User: How can an antibody cover a protein surface where hydrophobic side chains lie among charged ones, without stranding those charges away from water? The target is a Photorhabdus luminescens subsp. laumondii TTO1 protein, encoded in genome segment 9/17, and the binder is an antibody Fv.

Target: MPTNNSNNKETNMISTNFKIFLNPNQAIEAYKNGNIAIPIRWRSIAIKNNGQAAMRVLNFWASPFGEYEFYNSIDVWPGETKILNAPPNAVYYYRITAVNLDATLTTEAEFNWI

Starting Fv: VH: QVQLVQSGAEVKKPGSSVKVSCKASGGNFVKHAYSWVRQAPGQGLEYLGYIILKLPLINYNEKFKGRVTITADKSTSTAYMELSSLRSEDTAVYYCARIFVPYIVLNSKDNVWGQGTMVTVSS VL: DVVMTQSPLSLPVTLGQPASISCRSSQSVQDSDGNSWLNWFQQRPGQSPRRLIYKASNRDSGVPDRFSGSGSGTDFTLKISRVEAEDVGVYYCMQNLNAPLTFGQGTKLEIK

Predicted starting complex, target first:
């Protein structure tokens, strides 16, 4: 087991920055990853809202045979950048979802791991 | 075992409002999502919206354009759906259920429905 | 909105014979992992609906194995291998990939 620090586990995950686009009221699964054998300590992620609508970003975790459990959420207004903190403990599965809170306007966002 | 018990039947006049309750028992109320679906006599099922308490997140079917309000009372483990500006076409059985949120927002395998609440809108 | 279209809308069946119900979505209900978020519900006369099938082909707990679901993407089928008297009712498909959640029109299964 590597004992350097939790960042080595997070760096060894294939975690690349990404962008999303959200139609009005749209909810999407922005990120999903995990390992049935080994729990991982996930990095926090910065979300920059480059569009016109407010959005909500949520993260979830799961054990190998369990349902996803909610951990945290943030609202990111147009032009804002906010950090969604990851669970402090290692988890087997991790999911980030995003929801456009506006009924008429689209939005888009950049997701950058910290 | 989880049960969803809804309030009783209501007869309403056009232009009024109705508020249907859905009391959850046997579970952790705040960890779940509660969806609302209606069924007009002889017709199919129609989604109204849902609430996820822990997030929180409320989603409404845009078709109803702000006539639907979904709330909850954590102290009584009760979800509510209020439909305003009632019309005769709103006559239907209204159901609450724990199974209807989009997968992307919450992945639940629950298969629990309330018994339904008949709302009759007539002059 | 994703439109769900069922066929047939009325399905008279002889006891003991198979039944098949089709559901087509106006756009894919398949996620990035290849799972199709298509559900089948049964509503017996005078009762609340109950889910029979989730993710296109997975039977819910307590559902008899004579019920099976198949399909992916936009085309789905519910099959009953041998219809029993208790199967009378209306069957709905529903997608829960994205909001608004949408149902098919329903298929009324009757015994001839």
């Amino acid at each position: 087991m590597p004992t350097n620090n939790s960042n080595n586990k997070e760096t060894n995950m294939i975690s690349t920055n990404f962008k999303i686009f959200l139609n009005p009221n749209q909810a999407i699964e922005a990120y999903k990853n995990g390992n049935i054998a080994i729990p991982i300590r996930w990095r926090s992620i910065a979300i920059k809202n480059n569009g016109q609508a407010a959005m909500r970003v949520l993260n979830f975790w799961a054990s190998p045979f369990g349902e996803y459990e909610f951990y945290n959420s943030i609202d990111v207004w147009p032009g804002e950048t906010k950090i969604l903190n990851a669970p402090p403990n290692a988890v087997y599965y991790y999911r980030i979802t995003a929801v456009n809170l506006d009924a008429t306007l689209t939005t888009e966002a950049e997701f950058n791991w910290i | 075992q989880v049960q969803l018990v809804q309030s009783g039947a209501e007869v309403k006049k056009p232009g009024s409002s109705v508020k249907v309750s859905c009391k959850a028992s046997g579970g952790n109320f705040v960890k779940h999502a509660y969806s609302w679906v209606r069924q007009a006599p002889g017709q199919g099922l129609e989604y109204l919206g849902y609430i996820i308490l822990k997030l929180p997140l409320i989603n409404y079917n845009e078709k109803f354009k702000g006539r639907v309000t979904i709330t909850a009372d954590k102290s009584t483990s009760t979800a509510y759906m209020e439909l305003s500006s009632l019309r005769s076409e709103d006559t239907a059985v209204y159901y609450c259920a724990r199974i209807f949120v989009p997968y992307i927002v919450l992945n639940s395998k629950d298969n629990v429905w309330g018994q339904g609440t008949m709302v009759t809108v007539s002059s | 909105d994703v439109v769900m279209t069922q066929s047939p809308l009325s399905l008279p069946v002889t006891l003991g014979q198979p039944a098949s119900i089709s559901c087509r979505s106006s756009q894919s209900v398949q996620d990035s992992d290849g799972n199709s978020w298509l559900n089948w519900f049964q509503q017996r006369p005078g009762q609340s609906p109950r889910r029979l099938i989730y993710k296109a082909s997975n039977r819910d707990s307590g559902v008899p194995d004579r019920f099976s679901g198949s399909g992916s993407g936009t085309d789905f089928t519910l099959k009953i291998s041998r219809v029993e008297a208790e199967d009378v009712g209306v069957y709905y498909c529903m997608q829960n990939l994205n909001a608004p959640l949408t149902f098919g029109q329903g298929t009324k299964l009757e015994i001839k």

Model: It needs to match nonpolar surfaces while giving buried polar groups a partner. All structures and binding outcomes here are computed, not measured. Numbering runs sequentially along each chain, and each mutant is compared with the parent sequence, the best design so far.

User: What does heavy-chain P56Y/I104E do?

Model: It is predicted to weaken binding. CDR-H2 trades a rigid proline for an aromatic ring, and CDR-H3 gains a charge. Neither the start nor this mutant has a reliable modelled placement, so contacts cannot explain the result.

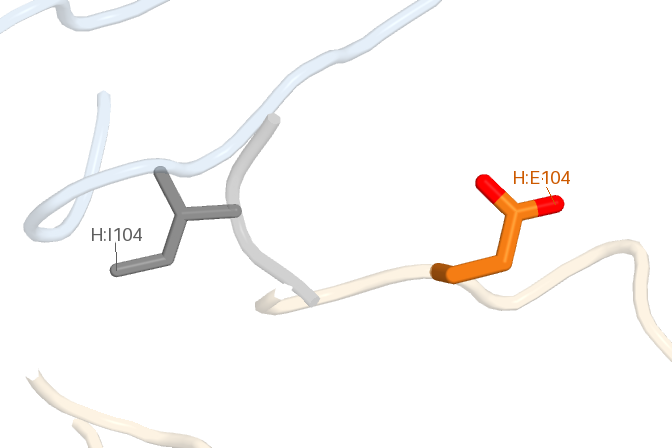
Heavy-chain I104E is overlaid with the old side chain gray and the new orange; target residues, otherwise blue, are too distant to appear. In every panel, a dashed line is a polar contact in that particular model; the text follows the consensus of the predictions, so the two can differ.

User: And heavy-chain N59Y with light-chain D33L?

Model: This mutant comes out behind in the prediction. CDR-H2 gains bulk and CDR-L1 loses an acid, but how either meets the target is uncertain.

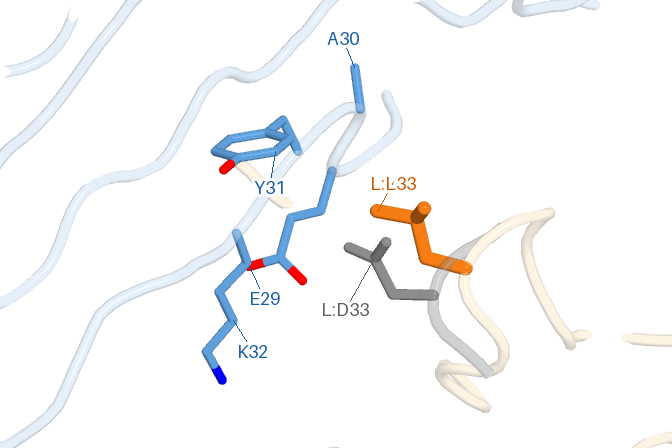
Light-chain D33L is overlaid near target E29, A30, Y31 and K32.

User: What about heavy-chain P56W/Y103S with light-chain N98R?

Model: These are predicted to diminish binding. They add a ring to CDR-H2, remove one from CDR-H3 and put a positive charge in CDR-L3, with no dependable geometry to interpret.

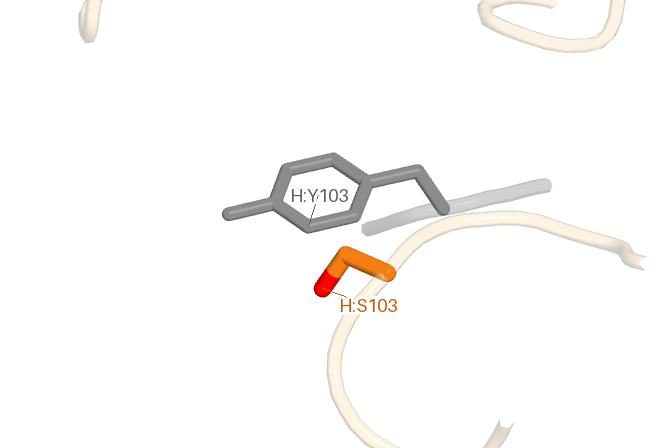
Heavy-chain Y103S is overlaid, with no target residue in range.

User: How does heavy-chain L55Y/P56Q/L57D fare?

Model: It falls behind in the prediction. Consecutive nonpolar CDR-H2 residues become more polar, and the antibody's position remains unresolved.

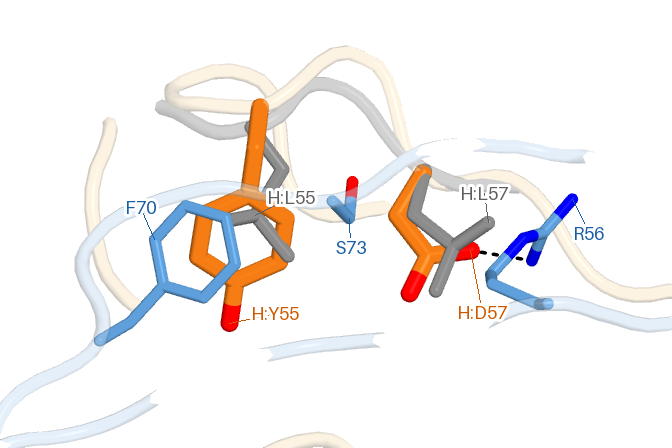
Heavy-chain L55Y/L57D is overlaid beside target R56, F70 and S73.

User: And heavy-chain K31Y/L57D/N107Y?

Model: Binding is predicted to weaken. Tyrosines enter CDR-H1 and CDR-H3 and an acid enters CDR-H2, but no trustworthy contacts show which matters.

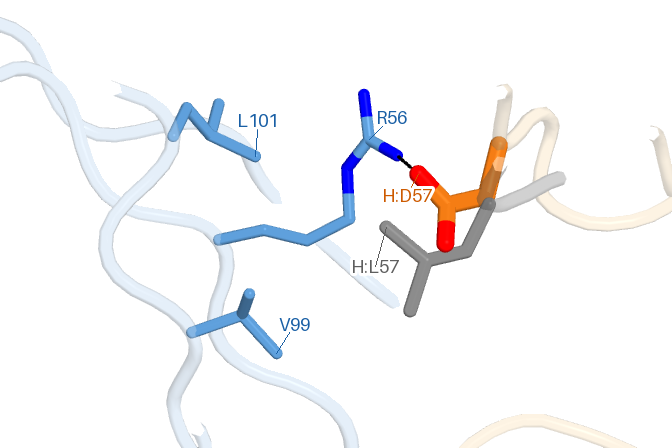
Heavy-chain L57D appears with target R56, V99 and L101.

User: What happens with heavy-chain Y103E and light-chain D33Q?

Model: The pair is predicted to diminish binding. An acid replaces a CDR-H3 ring while CDR-L1 loses a charge. The placement is again too uncertain to supply a reason.

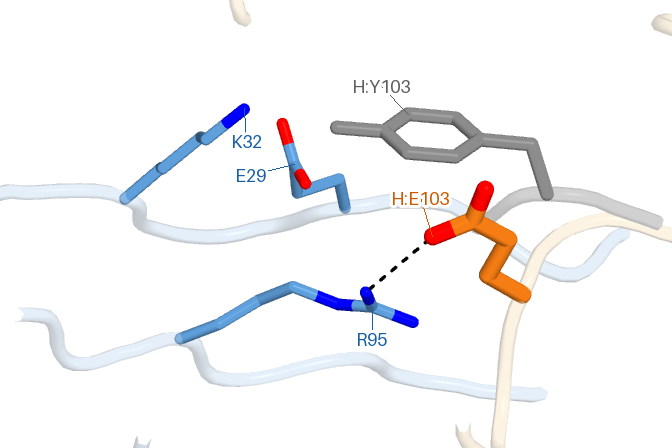
Heavy-chain Y103E appears with target E29, K32 and R95.

User: And heavy-chain L57F/Y103G/S108D?

Model: It comes out behind in the prediction, so the start remains the parent sequence. CDR-H2 gains a ring and CDR-H3 gains flexibility and an acid, without a clear binding arrangement emerging.

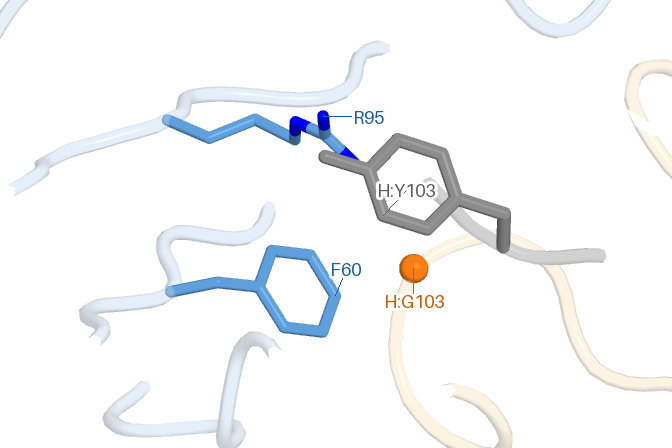
Heavy-chain Y103G is overlaid near target F60 and R95.

User: What does heavy-chain K54Q/P56R do?

Model: It is predicted to strengthen binding greatly and becomes the parent sequence. The antibody now has a credible placement. In CDR-H2, heavy-chain Q54 rests against target F70, while heavy-chain R56 makes a backbone hydrogen bond to target R56 and a hydrogen bond to target S73.

Neutral glutamine may suit an aromatic neighbor better than lysine does, and replacing proline may free the backbone to pair with the target. Since the mutations arrive together, neither earns the credit alone.

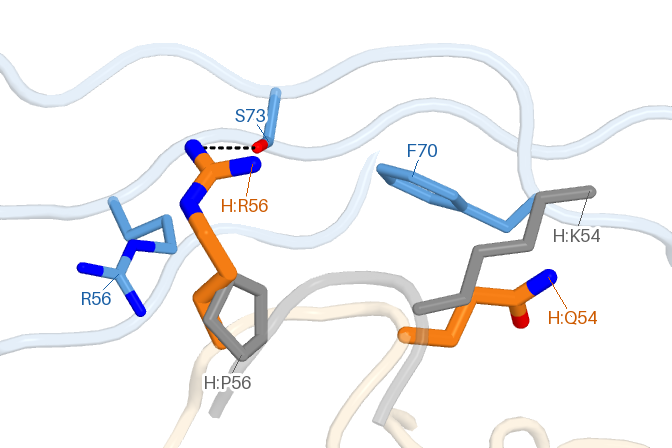
Heavy-chain K54Q/P56R appears with target R56, F70 and S73.

User: What about heavy-chain Y103G alone?

Model: It is predicted to weaken binding sharply. In the parent sequence, this CDR-H3 tyrosine lies against target I28 and E29 and forms a backbone hydrogen bond to target T97. Glycine keeps no lasting contact, the antibody shifts, and heavy-chain E62 loses touch with target A103. The ring probably both covers the surface and steadies the loop.

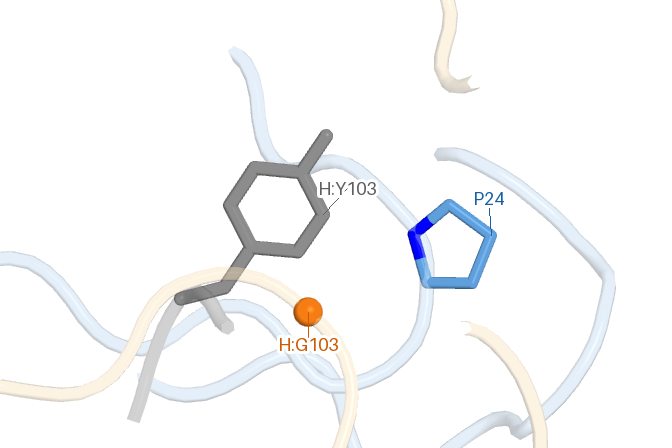
Heavy-chain Y103G is overlaid near target P24.

User: And heavy-chain Y34N/L106G/S108D?

Model: Predicted binding is essentially unchanged, and the parent sequence stays. Heavy-chain L106 touches target F60 and Y68, contacts that glycine gives up. Heavy-chain positions 34, in CDR-H1, and 108, in CDR-H3, make no persistent target contact before or after. The leucine may be dispensable, or the other mutations may offset its loss.

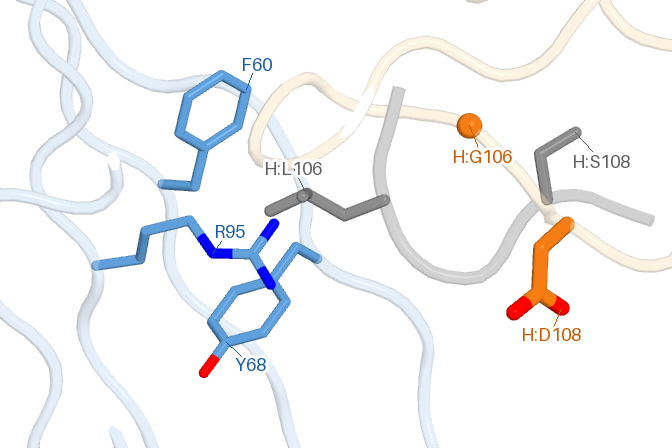
Heavy-chain L106G/S108D appears with target F60, Y68 and R95.

User: How about heavy-chain L106G/S108E with light-chain S36N?

Model: This mutant comes out ahead in the prediction, and all three mutations carry forward. The leucine's contacts with target F60 and Y68 disappear again, and neither heavy-chain position 108 nor light-chain position 36, in CDR-L1, steadily engages the target in either form. However, heavy-chain N107 gains a hydrogen bond to target E67. Its altered neighbors may let CDR-H3 settle differently, though no single mutation is isolated as the cause.

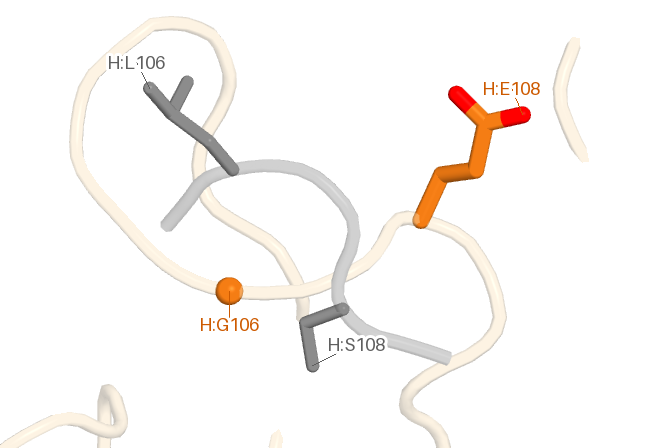
Heavy-chain L106G/S108E is overlaid, with no target residue near enough to draw.

User: What comes of heavy-chain Q54W/L55E with light-chain A99E?

Model: They are predicted to diminish binding severely. In the parent sequence, heavy-chain Q54 meets target F70, and heavy-chain L55 nestles among target L58, F60 and F70, with a backbone hydrogen bond to target R56. Light-chain A99, in CDR-L3, touches target N25. The mutant can no longer be placed reliably. Putting glutamate against a hydrophobic patch is a plausible cause, but the bulky tryptophan or the light-chain acid could also contribute.

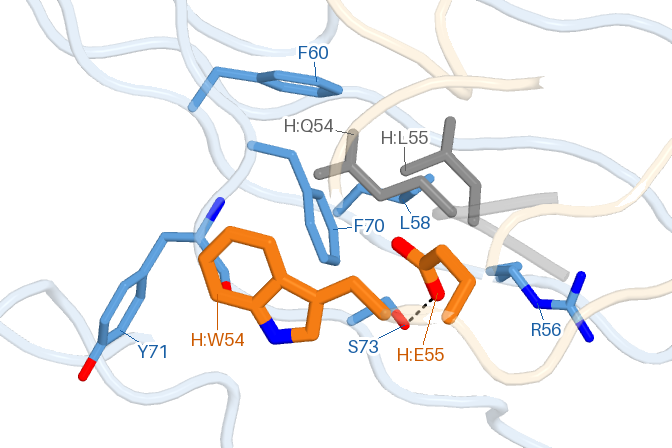
Heavy-chain Q54W/L55E appears with target R56, L58, F60, F70, Y71 and S73.

User: And heavy-chain Y103K with light-chain S32N?

Model: It comes out far behind in the prediction. Lysine keeps the backbone hydrogen bond to target T97 and the contact with target E29, adding a salt bridge there, but loses the tyrosine's contact with target I28. Heavy-chain I104 gains a backbone hydrogen bond to target R95, while heavy-chain L55 leaves target F60. Light-chain position 32, in CDR-L1, has no stable target contact either way.

Although the light-chain mutation cannot be excluded, this and the glycine result suggest that the ring's broad surface matters. A salt bridge may not repay its loss, since pairing charges means stripping water from both.

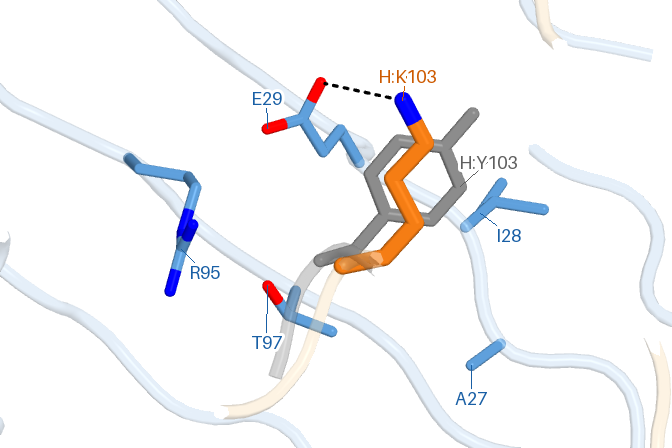
Heavy-chain Y103K appears with target A27, I28, E29, R95 and T97.

User: What does heavy-chain I104L do?

Model: It is predicted to boost binding and is kept. In CDR-H3, isoleucine touches target A27, whereas leucine leans on target T97. Neighboring heavy-chain Y103 also gains close contact with target A27 and T97. Moving the side-chain branch away from the backbone preserves size and hydrophobicity, and may give the tyrosine room to seat more fully.

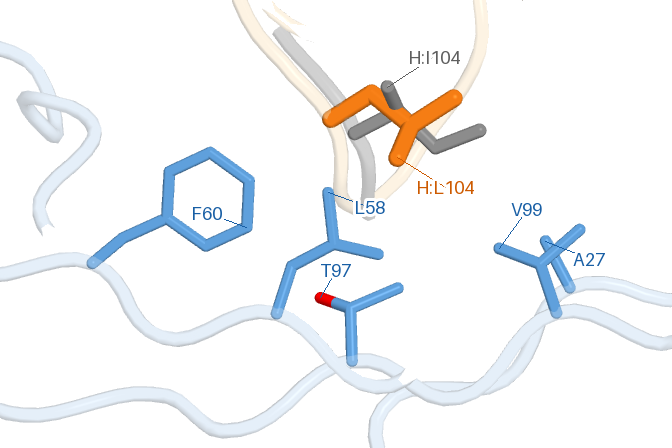
Heavy-chain I104L appears with target A27, L58, F60, T97 and V99.

User: Which design leads overall?

Model: The one carrying heavy-chain K54Q/P56R/I104L/L106G/S108E and light-chain S36N. It comes out far ahead of the start in the prediction, with a confidently modelled interface.

Final Fv: VH: QVQLVQSGAEVKKPGSSVKVSCKASGGNFVKHAYSWVRQAPGQGLEYLGYIILQLRLINYNEKFKGRVTITADKSTSTAYMELSSLRSEDTAVYYCARIFVPYLVGNEKDNVWGQGTMVTVSS VL: DVVMTQSPLSLPVTLGQPASISCRSSQSVQDSDGNNWLNWFQQRPGQSPRRLIYKASNRDSGVPDRFSGSGSGTDFTLKISRVEAEDVGVYYCMQNLNAPLTFGQGTKLEIK

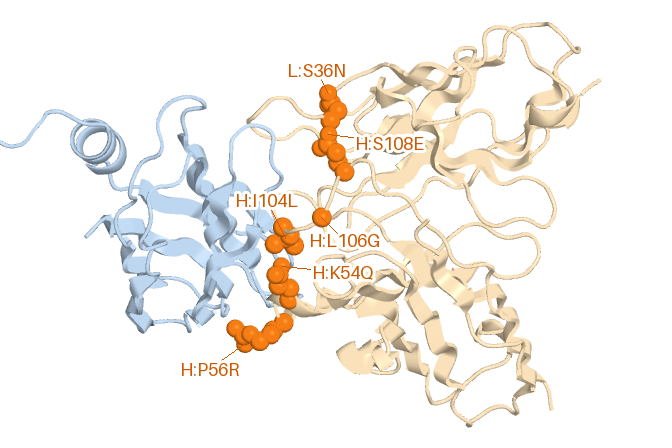
The whole complex shows the target pale blue, the binder pale orange and side chains differing from the start as orange spheres.

User: So what does this target want from a binder?

Model: The predictions favor heavy-chain loops that combine nonpolar contact with backbone hydrogen bonds to the target's strands. In CDR-H2, that means a hydrophobic heavy-chain L55 against target L58, F60 and F70, flanked by heavy-chain Q54 and R56. In CDR-H3, it means an aromatic heavy-chain Y103 across target A27, I28, E29 and T97, a leucine beside it at 104, and a polar heavy-chain N107 reaching target E67.

Around these, heavy-chain K31 and light-chain D33 form salt bridges with target E69 and K32, respectively. Heavy-chain N59 hydrogen bonds to target N25, which the small light-chain A99 also touches. None of these is tested alone, and the charge matching is imperfect: heavy-chain R56 lies near target R56, and light-chain D33 near target E29.

The predictions argue against giving up the ring at heavy-chain 103 or keeping lysine and proline together at heavy-chain 54 and 56. More tentatively, they disfavor an acid at heavy-chain 55, facing the target's hydrophobic patch.